Designing a minibinder against a cupin domain-containing protein

The target is a cupin domain-containing protein from the Terrabacteria group.

Target sequence: MIKRASEMVKEIKEQMRGGKGSIEILHIFQQEELKGKARLCAKITIAPGSSIGLHQHENEEEIFYVVQGKGTVNDNGTLSEVKAGDAILTGNGASHSVENTGESPLEMIAVILLY

Starting binder: NPRQTFRILEQLVDAFERQVNQQQHEITQQQVRAARRFIRRVRRVLRRLRRLGEEGMTQRDEQQMRQYERQINRFQDRLYGPY

The predicted pose of the binder on its target:
């Protein structure tokens, strides 16, 4: 199956998880289209100064792969900078937040795998 | 590590409270009241544990805090969805 960009569903979230500003979620595939145990397969775009607030992943894990830009991640209590080419894995009860501390859009592929 | 778990829970409840305050129009007044009552309960526990200090917190306290982390996550998902 090939999904065309024009068929993908887009959402805009404000203050996601108690964060700041705007987050765009482009659903590459909807959960119903996936046979595997995943609930998110998306490209996330975080505007400069915007963030996803700290939240937990329980009985699941989230992969972020940074496609473009840079930001600061709270990785279960540890702050770290990430940039294009970096990946973040958070699961099994751990928590994370992501902030775009750069001046251009932070774009990441996001996949949530269910346990 | 109870110290790390305490810090994470404090940040999680802060983020949840910000979301409730900023997005209360997305949910019912009954849901807002329930969320705020729950937040107050978590903060009371955090205040008690802070008074005990890092060396006074036990593994049972850490388990209680992890249970609250899960409750925050589920509450948030019910109110605003899993994203």
């Amino acid at each position: 199956m090939i999904k065309r960009a024009s068929e993908m569903v887009k959402e805009i979230k404000e203050q996601m998880r108690g964060g700041k500003g705007s987050i765009e979620i482009l659903h590459i595939f909807q959960q119903e289209e996936l046979k595997g145990k995943a609930r998110l397969c998306a490209k996330i775009t975080i505007a400069p100064g915007s963030s996803i607030g700290l939240h937990q992943h329980e009985n699941e894990e989230e992969i972020f792969y940074v496609v473009q830009g840079k930001g600061t991640v709270n990785d279960n209590g540890t702050l770290s900078e990430v940039k294009a080419g970096d990946a973040i894995l958070t699961g099994n009860g751990a928590s994370h937040s992501v902030e775009n501390t750069g001046e251009s859009p932070l774009e990441m592929i996001a996949v949530i795998l269910l346990y | 590590n109870p110290r790390q778990t305490f810090r994470i829970l404090e940040q999680l409840v802060d983020a949840f409270e910000r979301q409730v305050n900023q997005q209360q129009h997305e949910i019912t007044q009954q849901q807002v009241r329930a969320a705020r009552r729950f937040i107050r309960r978590v903060r009371r526990v955090l205040r008690r544990l802070r008074r005990l200090g890092e060396e006074g917190m036990t593994q049972r306290d850490e388990q209680q805090m992890r249970q609250y982390e899960r409750q925050i996550n589920r509450f948030q998902d019910r109110l605003y969805g899993p994203y």

All structures and changes in binding described here were computed, and none was checked by experiment.

1. With binder glutamate 69 changed to leucine, binding was expected to fall below that of the starting design, the first template. In helix 3, Glu69 had hydrogen-bonded to target Gln56, which the nonpolar leucine only grazed. Despite new contacts elsewhere, binder Arg18 and Pro82 also lost hydrogen bonds. Glu69 stayed.

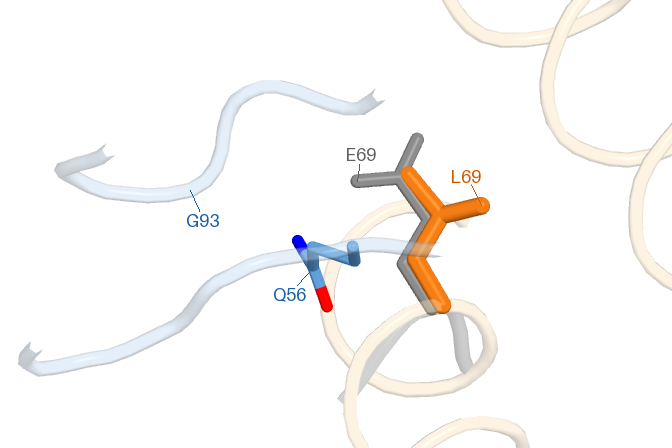
Glutamate 69 to leucine near target Gln56 and Gly93, with the old side chain gray, the new one orange and target residues blue. Dashes in these pictures mark polar contacts in a single prediction; the text counts only contacts that most of the models share.

2. Per the model, changing binder isoleucine 8 to threonine moved binding downward. Ile8, in helix 1, had rested against target Asn76, whereas the smaller, more polar threonine merely brushed target Leu54 and Ser95. It probably offered too little surface, and the template was unchanged.

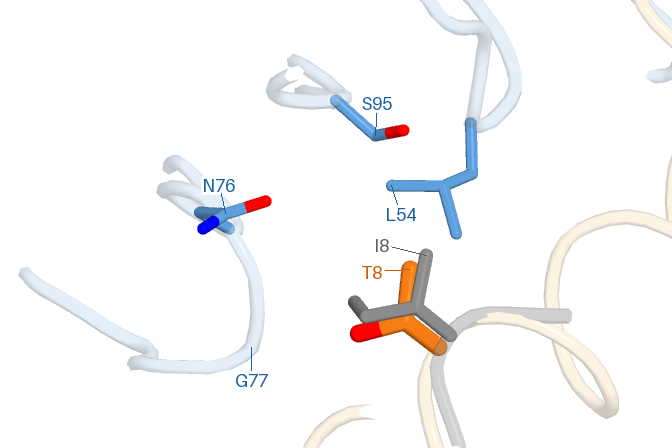
Isoleucine 8 to threonine, with target Leu54, Asn76, Gly77 and Ser95.

3. The variant combining binder leucine 12 to isoleucine and glutamate 69 to tyrosine was predicted to bind more weakly. Leu12 had packed against target Leu54 and His55, but isoleucine, which branches nearer the backbone, reached only Leu54. Tyr69 lay against target Gln56 without glutamate's hydrogen bond. Either loss could have mattered, and neither change was kept.

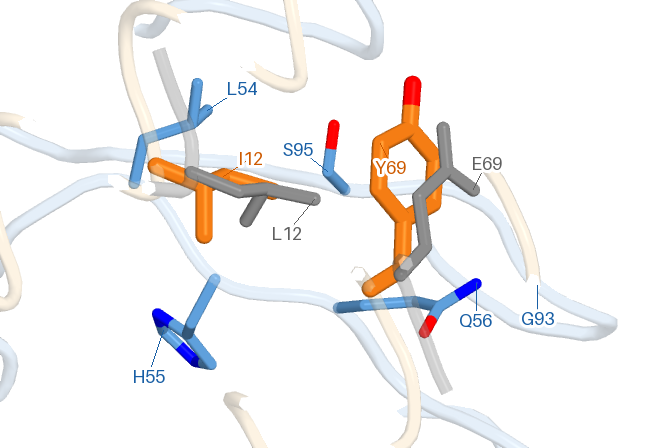
Leucine 12 to isoleucine and glutamate 69 to tyrosine, with target Leu54, His55, Gln56, Gly93 and Ser95.

4. Given glutamine 4 to arginine and glutamine 22 to histidine, both in helix 1, the binder was expected to bind better. Arg4 preserved the hydrogen bond to the backbone of target Asn76. His22 still packed against target Gln15 and added a hydrogen bond to it. That bond may have helped, although the changes were not separated. This variant became the template.

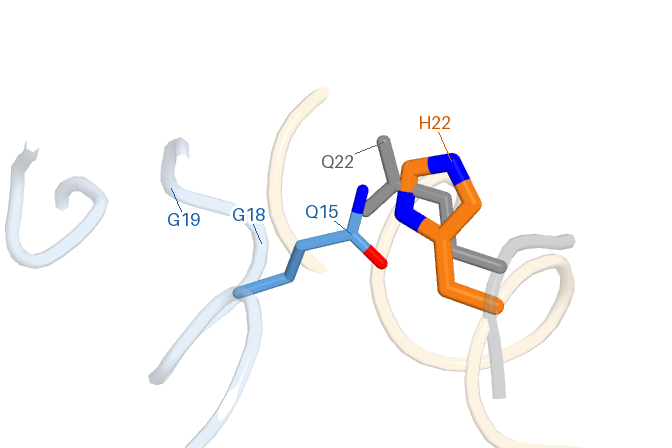
Glutamine 22 to histidine, with target Gln15, Gly18 and Gly19.

5. According to the prediction, alanine 15 to serine made the binder worse at holding the target. Ala15, in helix 1, had lightly touched target Arg17, Gly18 and Leu54. Serine hydrogen-bonded to the Leu54 backbone, but binder Gln19 lost its packing against target Arg17. Even a small addition may have disturbed the local fit, and alanine remained.

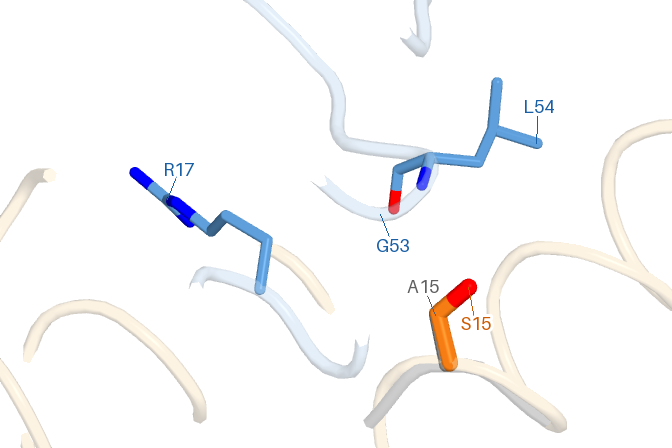
Alanine 15 to serine, with target Arg17, Gly53 and Leu54.

6. For binder glutamine 11 to methionine with proline 82 to tyrosine, the computed result was a decrease in binding. Methionine kept the packing against target Leu54 but lost glutamine's hydrogen bond to target Asn74. Tyr82, in the terminal loop, contacted target Arg39 as proline had, and binder Tyr83 gained contacts. The missing bond was a plausible but unisolated cause, and both changes were dropped.

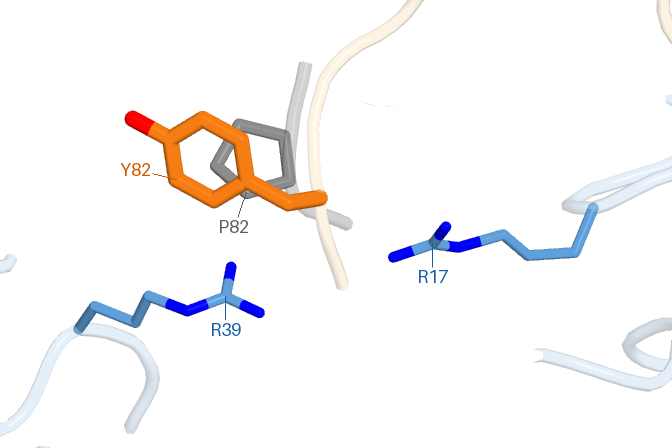
Proline 82 to tyrosine, with target Arg17 and Arg39.

7. With binder glutamine 23 changed to histidine and glutamine 76 to glutamate, binding was expected to increase. Gln23 had scarcely met target Glu14 in this template, whereas histidine hydrogen-bonded to its backbone. In helix 3, Glu76 turned a hydrogen bond with the positively charged target Arg17 into a salt bridge, while binder Asp77 lost its own bridge to that residue. Either change may have contributed, and both entered the template.

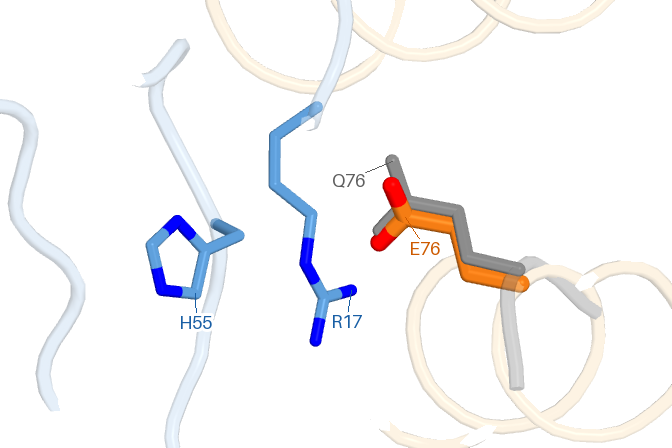
Glutamine 76 to glutamate, with target Arg17 and His55.

8. In the model, binder alanine 15 to isoleucine sent binding sharply downward. No reliable bound arrangement emerged, so the new contacts were unknown. As with serine, the likely problem was limited room beside target Arg17, Gly18 and Leu54, made worse by a bulky, branched side chain. The template kept alanine.

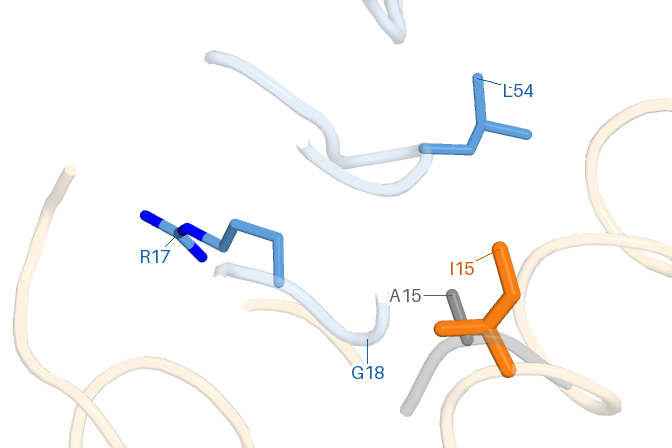
Alanine 15 to isoleucine, with target Arg17, Gly18 and Leu54.

9. The variant changing binder proline 82 to glycine was predicted to bind more strongly. Glycine kept the backbone hydrogen bond to target Arg39 but gave up the packing there and a backbone bond to target Arg17. Meanwhile, binder Tyr83 gained a backbone hydrogen bond to target His55, and binder Glu76 packed against Arg17. A more flexible loop may have let the terminal tyrosine settle better. This became the template.

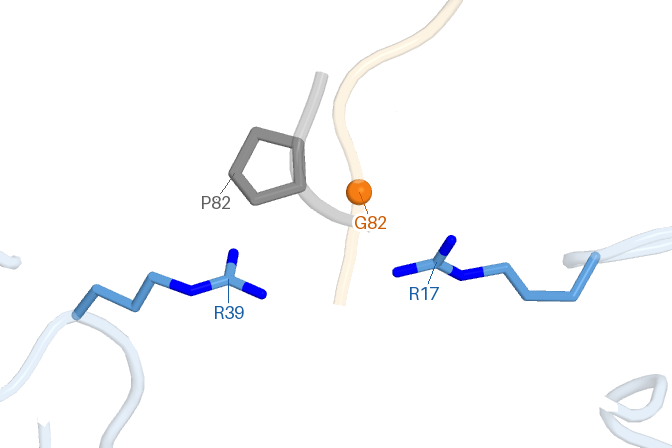
Proline 82 to glycine, with target Arg17 and Arg39.

10. Given leucine 12 to phenylalanine and glutamine 19 to methionine, the binder was expected to bind far worse. Phe12 extended leucine's contacts to target Gln56 and Ser95, and Met19 lay against target Arg17 as glutamine had. Other contacts formed too, but binder Ile8, His22 and Arg70 lost interactions with target Asn76, Gln15 and Glu58, respectively. The larger ring may have shifted the binder, though Met19 could have shared responsibility. Neither change was retained.

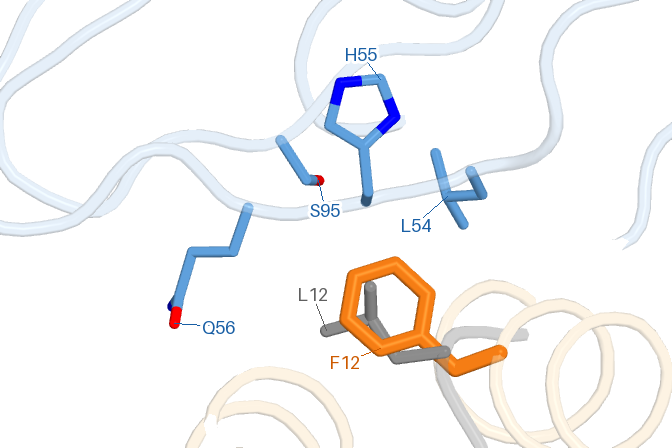
Leucine 12 to phenylalanine, with target Leu54, His55, Gln56 and Ser95.

11. According to the prediction, leucine 12 to glutamate with arginine 18 to proline left the binder much worse at holding the target. The complex could not be modelled with confidence. Glutamate put a charge where leucine had packed against target Leu54 and His55. Proline removed the side chain that hydrogen-bonded to the target Gly18 backbone and may also have kinked helix 1. The template stood.

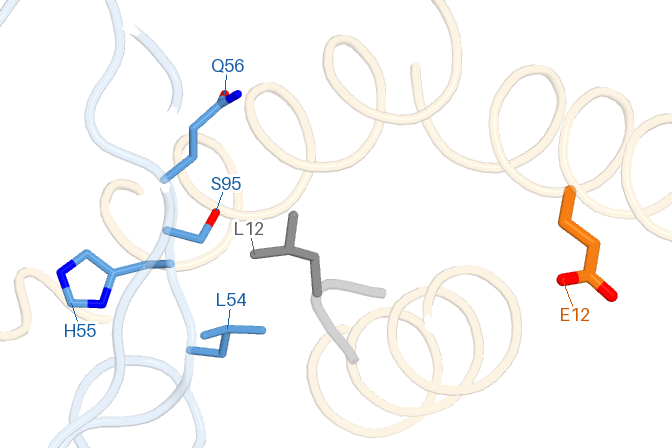
Leucine 12 to glutamate, overlaid on the template's pose, with target Leu54, His55, Gln56 and Ser95.

12. For binder leucine 12 to lysine with tyrosine 83 to valine, the computed result was a large decrease in binding. Again, no dependable pose emerged. Lysine brought a charge to leucine's packing site, while valine was probably too short to replace a ring that had touched target Ile25, His27, Leu40 and Ile112. Their effects could not be separated, and both were discarded.

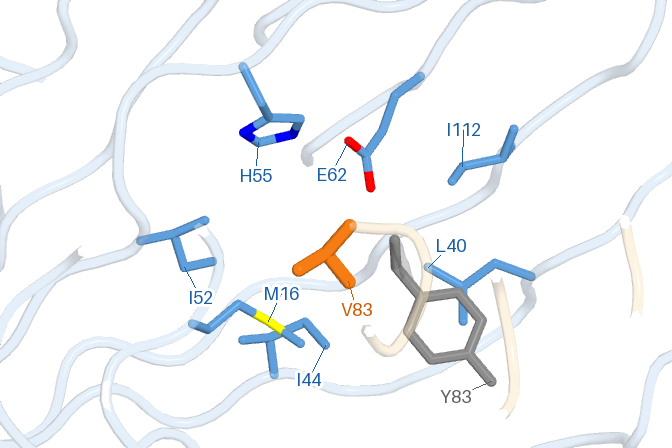
Tyrosine 83 to valine, with target Met16, Leu40, Ile44, Ile52, His55, Glu62 and Ile112.

13. With binder arginine 4 changed to histidine, binding was expected to stay about level. Histidine hydrogen-bonded to the backbone of target Asn76, as arginine and glutamine had, suggesting that several donors could serve here. The template retained Arg4.

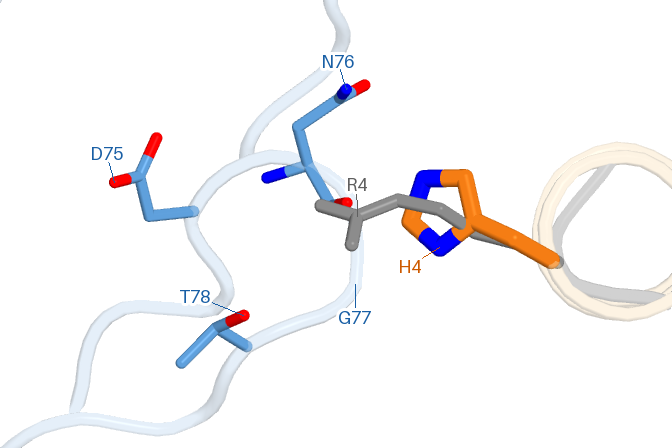
Arginine 4 to histidine, with target Asp75, Asn76, Gly77 and Thr78.

14. Per the model, binder alanine 15 to asparagine with histidine 22 to phenylalanine lowered binding. Asn15 packed against target Gly53 and Leu54 and hydrogen-bonded to the Leu54 backbone. Phe22 lay against target Glu14 and Gln15 but lacked histidine's hydrogen bond, and binder Glu76 lost its packing against target Arg17. Crowding at position 15 or these losses could have been responsible. Neither change was adopted.

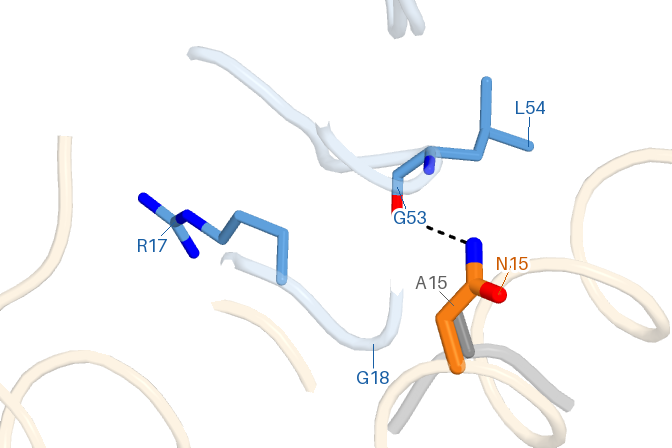
Alanine 15 to asparagine, with target Arg17, Gly18, Gly53 and Leu54.

15. The variant changing binder glutamine 19 to tyrosine was predicted to bind far more weakly. Both residues packed against target Arg17, so the local contacts did not explain the drop. However, binder Tyr83 lost its backbone bond to target His55 and its contact with target Ile112, suggesting that the ring indirectly unsettled the terminal loop. Gln19 stayed.

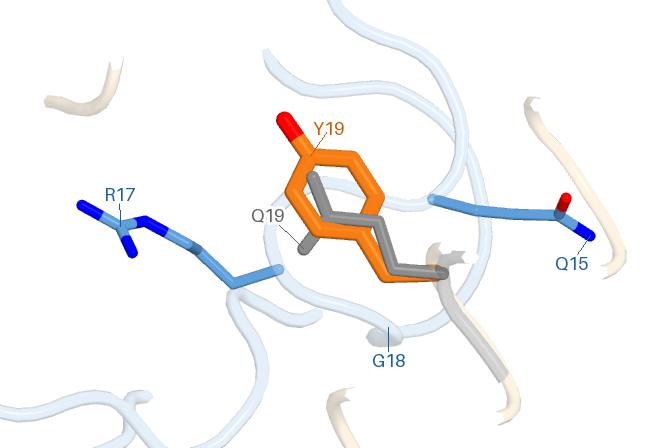
Glutamine 19 to tyrosine, with target Gln15, Arg17 and Gly18.

16. Given isoleucine 8 to tyrosine and arginine 70 to aspartate, the binder was expected to bind much worse. Its placement became too uncertain to assign contacts. Tyrosine may have been too large where Ile8 met target Asn76 and Gly77, and aspartate may have repelled target Glu58, against which Arg70 had packed. Neither change was carried forward.

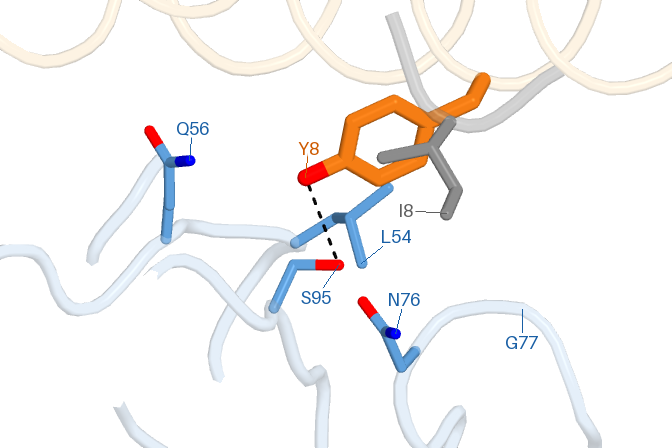
Isoleucine 8 to tyrosine, with target Leu54, Gln56, Asn76, Gly77 and Ser95.

The best design was variant 9, carrying Arg4, His22, His23, Glu76 and Gly82. It was predicted to bind far better than the starting design, with a confidently modelled interface.

Final binder: NPRRTFRILEQLVDAFERQVNHHQHEITQQQVRAARRFIRRVRRVLRRLRRLGEEGMTQRDEQQMRQYERQINRFEDRLYGGY

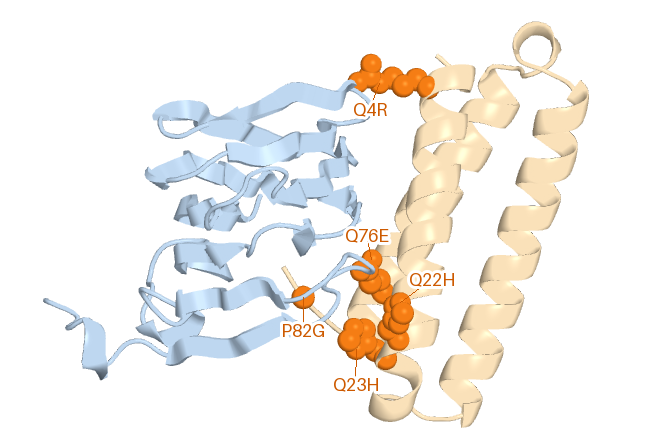
The final complex, with the target pale blue, the binder pale orange and side chains that differ from the start as orange spheres.

Along binder helix 1, the predictions favored close fit over extra contacts: Ile8 against target Asn76 and Gly77, Leu12 against target Leu54 and His55, and a small alanine at position 15. Around these, they favored hydrogen bonds from binder position 4 to target Asn76, Gln11 to target Asn74, Arg18 to target Gly18, and His22 and His23 to target Gln15 and Glu14.

Elsewhere, the preferred binder met target Arg17 with Gln19 and acidic Glu76, kept Glu69, and set Arg70 and Asn73 against target Glu58 and Gln56. Flexible Gly82 preceded aromatic Tyr83, which lay against target Ile25, His27, Leu40 and Ile112.

The predictions argued against enlarging binder position 15, placing tyrosine at 19, or substituting threonine at 8 or leucine at 69. Charge or a ring at 12, tyrosine at 8, proline at 18, aspartate at 70 and valine at 83 also looked unfavorable, although each was seen only alongside another change.